The binder covers a stretch of helical surface where greasy side chains mix with polar and charged ones. That surface belongs to required for excision 1-B domain-containing protein isoform X2, from Oncorhynchus, and the binder is a nanobody.

Target sequence, possibly a single domain: MVPTDFQTLVHRFYAVQAERVEAYRLFDEGHEAYLRTGPHYDFDHYRQLVHEITQAFCGLSKEVLEIKERLHQDFDRPDLSEHIDKLQKKEKQKLELAMISRIRCVTEELEQIPARPVAL

Starting nanobody: QVQLVESGGGLVQAGGSLRLSCAASGFTSVYLELAWYRQAPGKEREWVAAIFLDGRITKYADSVKGRFTISRDNAKNTVYLQMNSLKPEDTAVYYCYVELAFPYWGQGTQVTVSA

Modelled complex:
Amino acid sequence: MVPTDFQTLVHRFYAVQAERVEAYRLFDEGHEAYLRTGPHYDFDHYRQLVHEITQAFCGLSKEVLEIKERLHQDFDRPDLSEHIDKLQKKEKQKLELAMISRIRCVTEELEQIPARPVAL
Amino acid sequence: QVQLVESGGGLVQAGGSLRLSCAASGFTSVYLELAWYRQAPGKEREWVAAIFLDGRITKYADSVKGRFTISRDNAKNTVYLQMNSLKPEDTAVYYCYVELAFPYWGQGTQVTVSA
């Protein structure tokens, strides 16, 4: 167990939040880059982006869980731990909504492509 | 909350067929990619097949190409894995998997292929 004082835990929490903001930015940039590969979209690259972003957010969530548990166990702050739980739920929903809106946009573009006629 | 439920596993003789289902539900039913993985006893989980977006793009591991077909029913938000010409080496627990900001795994369904 790493020895950590209260202010260090708080600074770690804000650092994680800053990394979340950067991950959102990188996802937006990758989505825009994918759209610029049209009409021959580089879909394999886009799926790798989604995977990397998913791994990044999963890792950040594990760090927040550790901070939350230390606030409760080491500093007797279950109030802060509970507030972090509520924030985590909202951030997860926000991220999922952001990804859904991008993915739905890709799906709609594919649906606009005319079906290839069947050769007679 | 995203939930994945597999079904359709069972015992079948070599050369037989099974159809697996993965029903997705929860906060959102939209995903970029849904993949099937499998894990035989004592082995690492391995990728089998994937279906993308509205089902127009599919990919398969070399070991299952020509035998397995992945498809999607968008109205039911369900993905299927049709497994034909099954071999004993296809014996495994089959999992469906989605990434939507977090990794989501189903509970798995057992497929056993007897010689």
């Amino acid at each position: 167990m790493v020895p950590t004082d209260f202010q260090t835990l708080v600074h770690r929490f804000y650092a994680v939040q800053a990394e979340r903001v950067e991950a959102y930015r990188l996802f937006d940039e990758g989505h825009e880059a994918y759209l610029r590969t049209g009409p021959h979209y580089d879909f394999d690259h886009y799926r790798q982006l989604v995977h990397e972003i998913t791994q990044a957010f999963c890792g950040l969530s594990k760090e927040v869980l550790e901070i939350k548990e230390r606030l409760h166990q080491d500093f007797d702050r279950p109030d802060l731990s509970e507030h972090i739980d509520k924030l985590q739920k909202k951030e997860k929903q926000k991220l999922e909504l952001a990804m859904i809106s991008r993915i739905r946009c890709v799906t709609e573009e594919l649906e606009q492509i005319p079906a290839r006629p069947v050769a007679l | 909350q995203v939930q994945l439920v597999e079904s359709g596993g069972g015992l079948v003789q070599a050369g037989g067929s099974l159809r697996l289902s993965c029903a997705a539900s929860g906060f959102t039913s939209v995903y970029l990619e849904l993949a099937w993985y499998r894990q035989a006893p004592g082995k690492e989980r391995e990728w089998v097949a994937a279906i993308f977006l509205d089902g127009r793009i599919t990919k398969y591991a070399d070991s299952v190409k020509g035998r397995f077909t992945i498809s999607r029913d968008n109205a039911k938000n369900t993905v299927y894995l049709q497994m034909n010409s099954l071999k004993p080496e296809d014996t495994a627990v089959y999992y469906c998997y989605v990434e939507l900001a977090f990794p989501y795994w189903g509970q798995g369904t057992q497929v056993t292929v007897s010689a």

Every structure and binding outcome here is computed, and none is measured. Numbering runs sequentially along each chain, without an antibody scheme. Changes always refer to the binder, and each candidate is built on and compared with the best design so far, called the template.

## Candidate 1

Does predicted binding go up, down or stay flat after p.Phe52Val + p.Ala101Trp? Down. In the template, Phe52 in the binder's CDR2 loop rests against target Phe43 and Arg47, while Ala101 in CDR3 touches target Leu95. Shrinking one and enlarging the other leaves no reliable pose, so neither can be singled out.

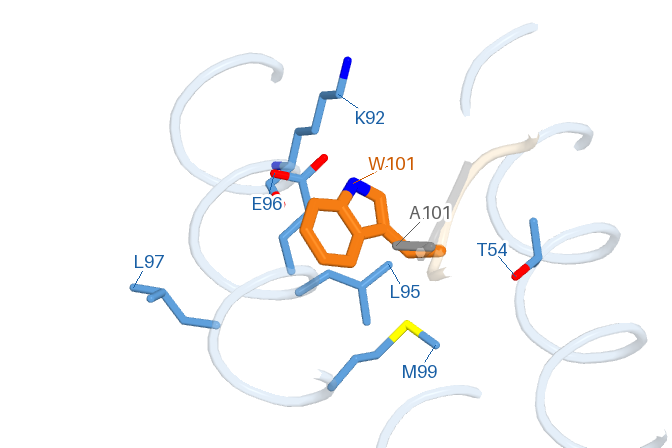
p.Ala101Trp, laid onto the template's pose near target Leu95 and Glu96, with the old side chain gray, the new one orange and target residues blue. Dashes in these pictures mark polar contacts in a single prediction; some don't hold up in repeat predictions, and the text doesn't count them.

## Candidate 2

Is the p.Phe52Gln + p.Ala101Pro variant predicted to be a stronger binder? No, a weaker one. Glutamine replaces the ring against target Phe43 with a polar group, and proline constrains the backbone beside target Leu95. Either could hurt, but the pose is too uncertain to tell.

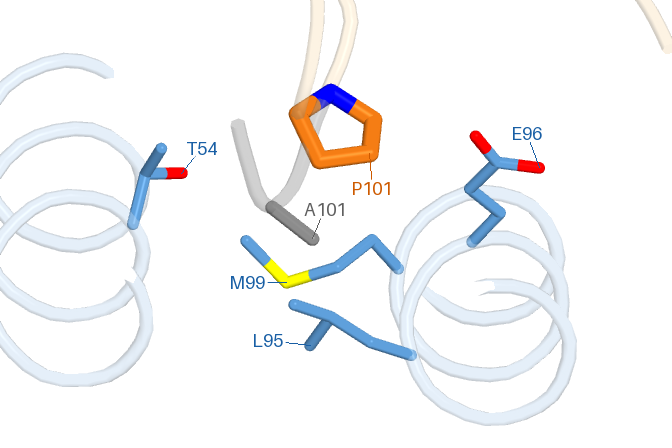
p.Ala101Pro near target Thr54, Leu95 and Met99.

## Candidate 3

Does p.Leu32Phe improve predicted binding? No, it binds worse in the model. The binder's Leu32, in CDR1, nestles among target Phe43, Tyr46, Arg47, Val50 and Ile103. A ring seems plausible in such greasy company, but on this template it yields no dependable pose to explain the drop.

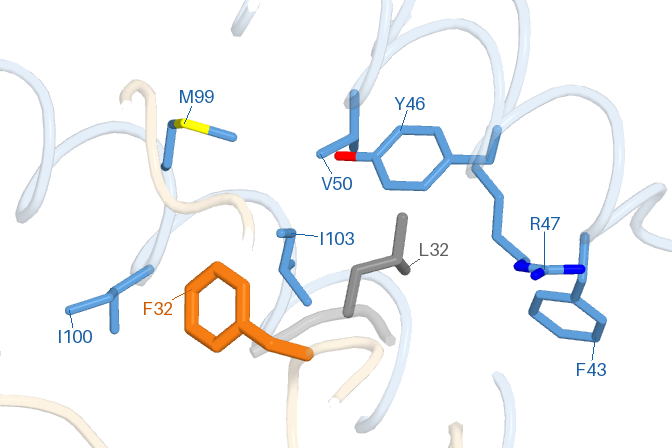
p.Leu32Phe among target Phe43, Tyr46, Arg47, Val50 and Ile103.

## Candidate 4

With p.Pro103Ile, does the modelled binder hold on any differently? Yes, it holds on better, and this becomes the template. The CDR3 proline lies against target Cys58, whereas isoleucine only grazes target His51, Thr54 and Gln55. The binder's Glu99 gains a hydrogen bond to target Thr54, but its Tyr104 loses one to target Glu96, and its Leu32 leaves target Phe43 and Tyr46. These trades don't clearly explain the gain; removing proline may let the loop settle differently.

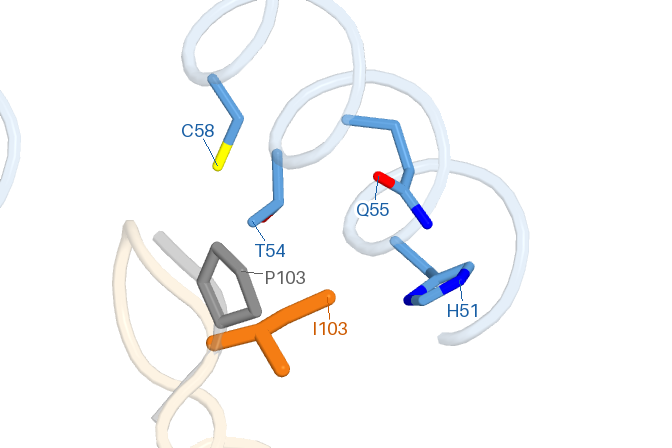
p.Pro103Ile beside target His51, Thr54, Gln55 and Cys58.

## Candidate 5

How does p.Thr28Ser + p.Phe102Tyr compare with the template? It is predicted to outperform it, and both changes carry forward. Binder position 28 in CDR1 just brushes target Ile100 either way. In CDR3, Tyr102 keeps phenylalanine's contacts with target Cys58 and Lys92 and adds Leu95, while the binder's Leu32 picks up target His51. The wider contact suggests tyrosine helps, though this pair cannot establish that.

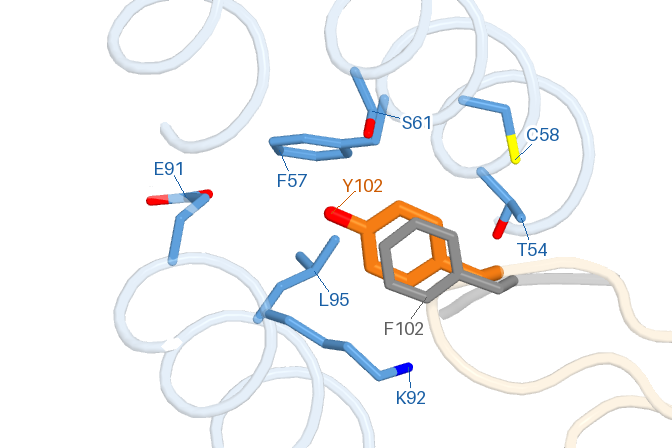
p.Phe102Tyr near target Cys58, Lys92 and Leu95.

## Candidate 6

Does p.Val30Glu + p.Phe52Met sacrifice predicted binding strength? Yes, it does. In CDR1, Glu30 forms a salt bridge with target Arg104 and touches Ile100, but gives up valine's contact with target Ile103. The binder's Met52 keeps target Arg47 and loses Phe43, and its Leu32 leaves target His51. The new charge pair apparently cannot repay the lost packing.

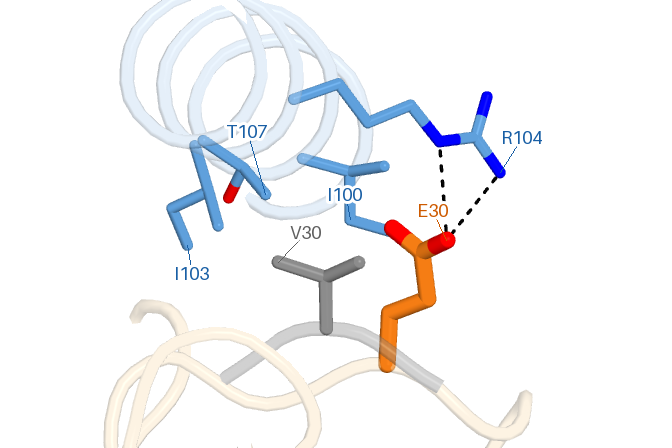
p.Val30Glu near target Ile100, Ile103 and Arg104.

## Candidate 7

Which way does predicted binding move after p.Val30Leu + p.Ile57Val? Down, by a lot. The binder's Leu30 touches target Ile103 and Arg104 just as valine does, and its Tyr102 gains target Phe57. In CDR2, however, the shorter Val57 loses isoleucine's steady contact with target Phe43. That gap is a plausible cause, though leucine's extra bulk may also matter.

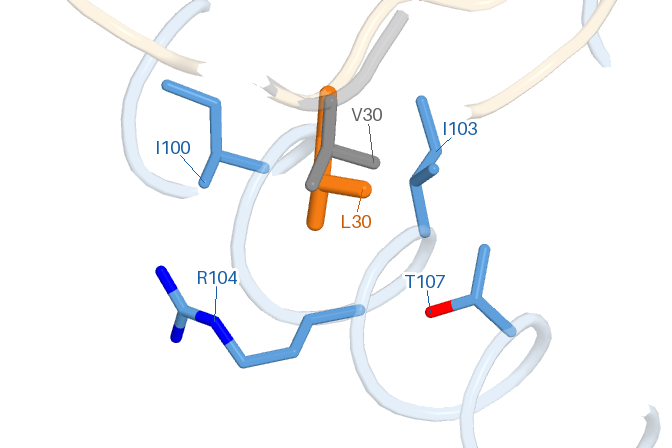
p.Val30Leu near target Ile103 and Arg104.

## Candidate 8

Is p.Glu99Lys expected to make a stronger binder? No, a far weaker one. The binder's Glu99 hydrogen-bonds to target His51 and lies against both His51 and Thr54. Lysine reverses the charge and cannot accept a hydrogen bond through its side chain, which may be why no convincing pose emerges.

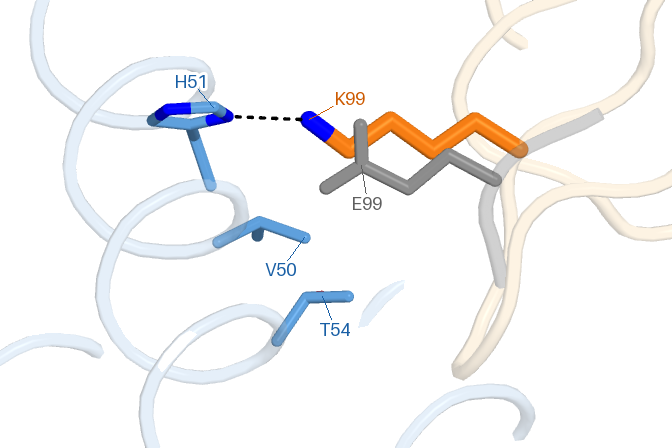
p.Glu99Lys near target Val50, His51 and Thr54.

## Candidate 9

Does p.Val30Gln + p.Ile103Tyr help the modelled binder grip its target? No, it binds much worse. The binder's Tyr103 extends isoleucine's contact with target Thr54 to Gln55 and Cys58, and neighboring Ala101 and Tyr102 gain hydrogen bonds. But its Gln30 loses steady contact with target Ile103 and Arg104, its Arg56 loses a salt bridge to target Glu111, and its Lys59 comes near the like charge of target Arg47. Gains in CDR3 seem to be outweighed by losses along the other loops.

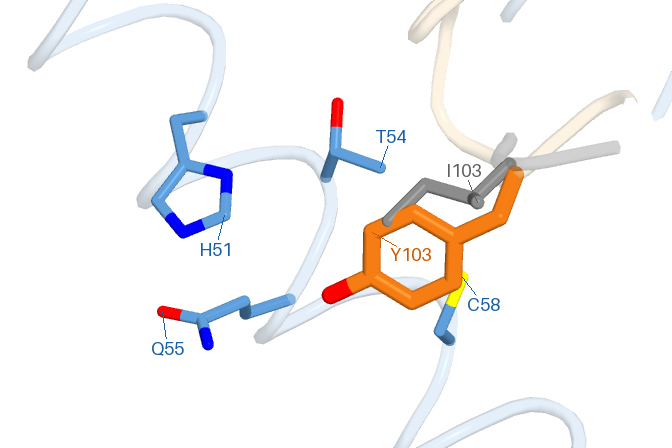
p.Ile103Tyr beside target Thr54, Gln55 and Cys58.

## Candidate 10

If we swap in p.Leu53Val + p.Ile57Arg, does the predicted hold change? Yes, it loosens. Both CDR2 positions still touch target Phe43, with Val53 adding target Thr107 and Arg57 forming a salt bridge to target Asp44. The binder's Leu32 trades target His51 for Phe43 and Tyr46, but its Arg56 lets go of target Glu111. One salt bridge replaces another, so the contacts offer no clear reason for the decline.

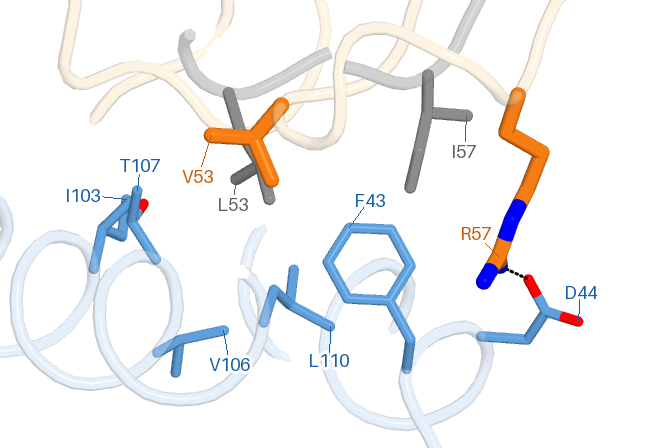
p.Leu53Val + p.Ile57Arg near target Phe43, Asp44 and Thr107.

## Candidate 11

How does p.Tyr31Asp + p.Tyr97His measure up to the template? It is predicted to fall far short. The binder's Tyr31 in CDR1 and Tyr97 at the base of CDR3 only skim target Ile103 and His51, respectively, yet replacing them leaves no trustworthy pose. Such light contacts don't explain the loss; perhaps the rings support the loops.

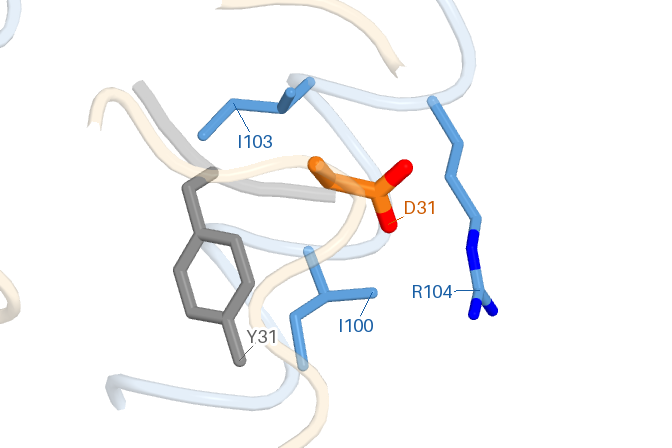
p.Tyr31Asp, laid onto the template's pose near target Ile100, Ile103 and Arg104.

## Candidate 12

Does p.Leu32Tyr + p.Phe52Val cost any predicted strength? Yes, strength is lost. The binder's Tyr32 keeps target Arg47 and Val50 and trades His51 for Ile103. Its Val52 still meets target Phe43 and Arg47, though with less surface to offer than a ring. Elsewhere, the binder's Tyr102 gains target Phe57, its Val30 loses target Ile103, and its Tyr104 loses a hydrogen bond to target Lys92. Neither change can be blamed alone.

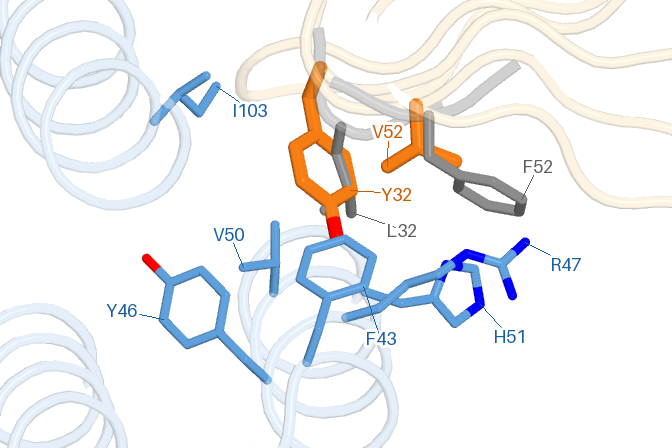
p.Leu32Tyr + p.Phe52Val near target Phe43, Arg47, Val50 and Ile103.

## Candidate 13

Is predicted binding up, down or flat after p.Ala101Arg? Sharply down. The binder's Ala101 sits against target Leu95 and Glu96. Arginine might in principle pair with that glutamate, but no reliable pose appears. The spot may simply suit a small side chain, which would also fit the earlier tryptophan and proline candidates if proline's rigidity is a separate problem.

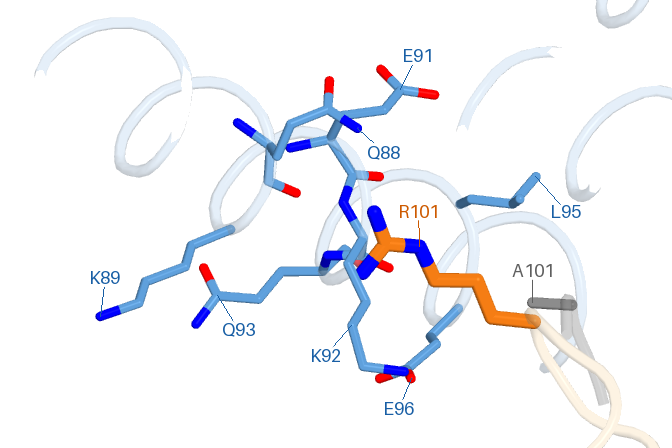
p.Ala101Arg, laid onto the template's pose near target Lys92, Leu95 and Glu96.

## Candidate 14

Is the p.Leu100Lys + p.Tyr104Trp variant a stronger binder in the model? No, it is much weaker. In the template's CDR3, Leu100 leans on target Ile100 and Tyr104 hydrogen-bonds to target Lys92. The changes put a charge at a greasy contact and remove a hydroxyl. Either could matter, and the pose is too uncertain to separate them.

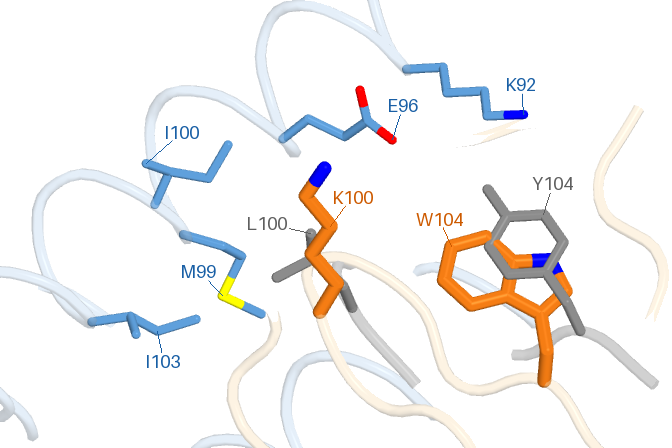
p.Leu100Lys + p.Tyr104Trp near target Lys92, Glu96 and Ile100.

## Candidate 15

Does p.Leu32Phe + p.Leu100Trp improve predicted binding? Yes, binding goes up, and this is the new template. The binder's Phe32 keeps target Arg47 and Val50, gives up His51, and adds Phe43, Tyr46 and Ile103. Its Trp100 extends leucine's contact with target Ile100 to Glu96 and Met99. The binder's Tyr102 also gains target Phe57, while its Val30 loses target Ile103 and its Tyr104 loses the hydrogen bond to target Lys92.

The two rings probably cover this largely hydrophobic surface more fully. Phe32 alone fares worse on the starting design, so its value may depend on Trp100 or on the changes adopted since.

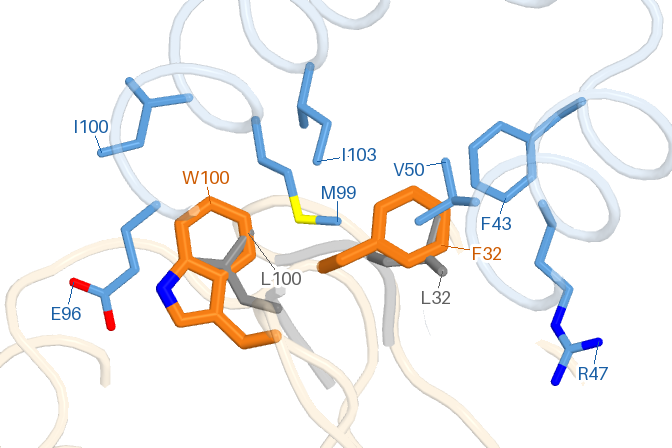
p.Leu32Phe + p.Leu100Trp near target Phe43, Val50, Met99, Ile100 and Ile103.

## Candidate 16

With p.Tyr102Phe, does the modelled binder hold on any differently? Yes, it loses much of its hold. The binder's ring still touches target Cys58, Lys92 and Leu95, but no longer reaches Phe57 or Ser61. Only a hydroxyl is removed, so that group seems important for reaching or seating the ring in this patch. This also supports a role for tyrosine in candidate 5.

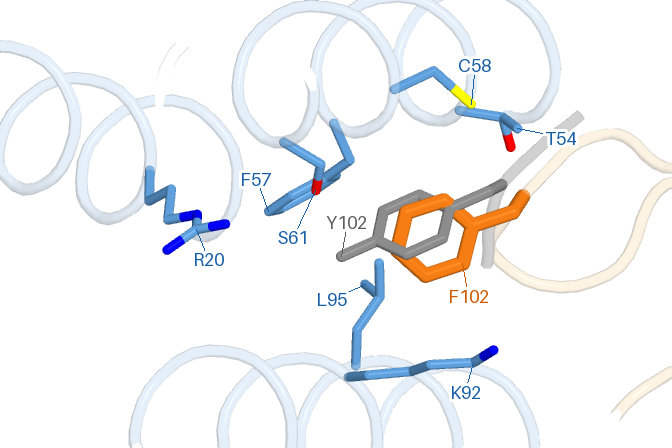
p.Tyr102Phe near target Phe57, Cys58, Ser61, Lys92 and Leu95.

## Candidate 17

How does p.Phe52Tyr + p.Tyr102Phe compare with the template? It is predicted to do far worse. The binder's Tyr52 keeps target Phe43 and Arg47, but its Glu33 loses a salt bridge to that arginine. Its Phe102 retains only target Cys58 and Leu95. Since p.Tyr102Phe causes a large drop by itself, all we learn about Tyr52 is that it offers no rescue.

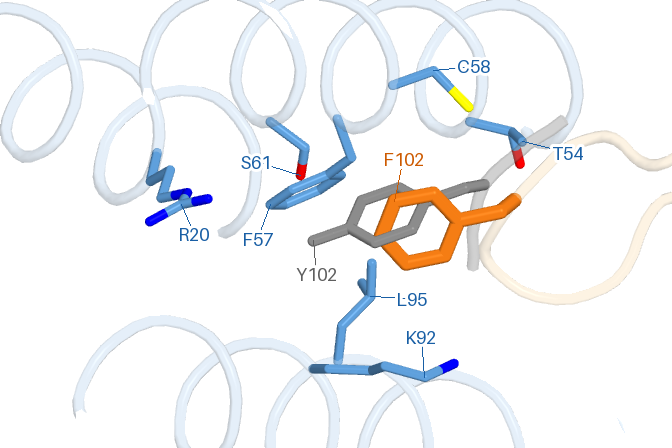
p.Tyr102Phe near target Phe57, Cys58, Ser61 and Leu95.

## What the target wants

The best design is candidate 15, which carries p.Thr28Ser + p.Leu32Phe + p.Leu100Trp + p.Phe102Tyr + p.Pro103Ile. It is predicted to bind far better than the start, with moderate confidence in the modelled interface.

Final sequence: QVQLVESGGGLVQAGGSLRLSCAASGFSSVYFELAWYRQAPGKEREWVAAIFLDGRITKYADSVKGRFTISRDNAKNTVYLQMNSLKPEDTAVYYCYVEWAYIYWGQGTQVTVSA

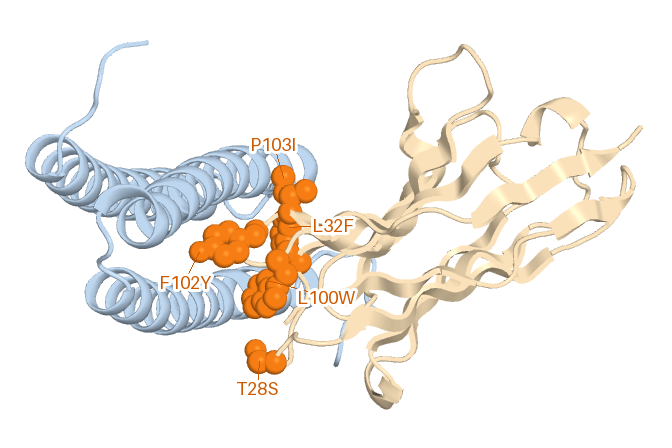
The whole final complex, with the target pale blue, the binder pale orange and side chains that differ from the start as orange spheres.

The predictions favor broad hydrophobic coverage of these helices. The binder's Phe32, Phe52, Leu53 and Ile57 gather around target Phe43, and its Trp100 covers target Met99 and Ile100, with Phe32 and Trp100 supported only as a pair. In CDR3, the models favor tyrosine over phenylalanine at 102, reaching target Phe57 and Ser61, a small alanine at 101 against target Leu95, and isoleucine over proline at 103 beside target Thr54 and Cys58.

Polar contacts complete the modelled interface. The binder's Glu99 hydrogen-bonds to target His51, while its Glu33, Arg56 and Lys59 pair with target Arg47, Glu111 and Asp44, respectively.

The clearest changes to avoid, according to the predictions, are lysine at binder position 99, arginine at 101 and loss of the hydroxyl at 102. More tentatively, since each is tested only in pairs, they discourage replacing the binder's Val30 or Phe52, shortening its Ile57, or giving up packing for a new salt bridge.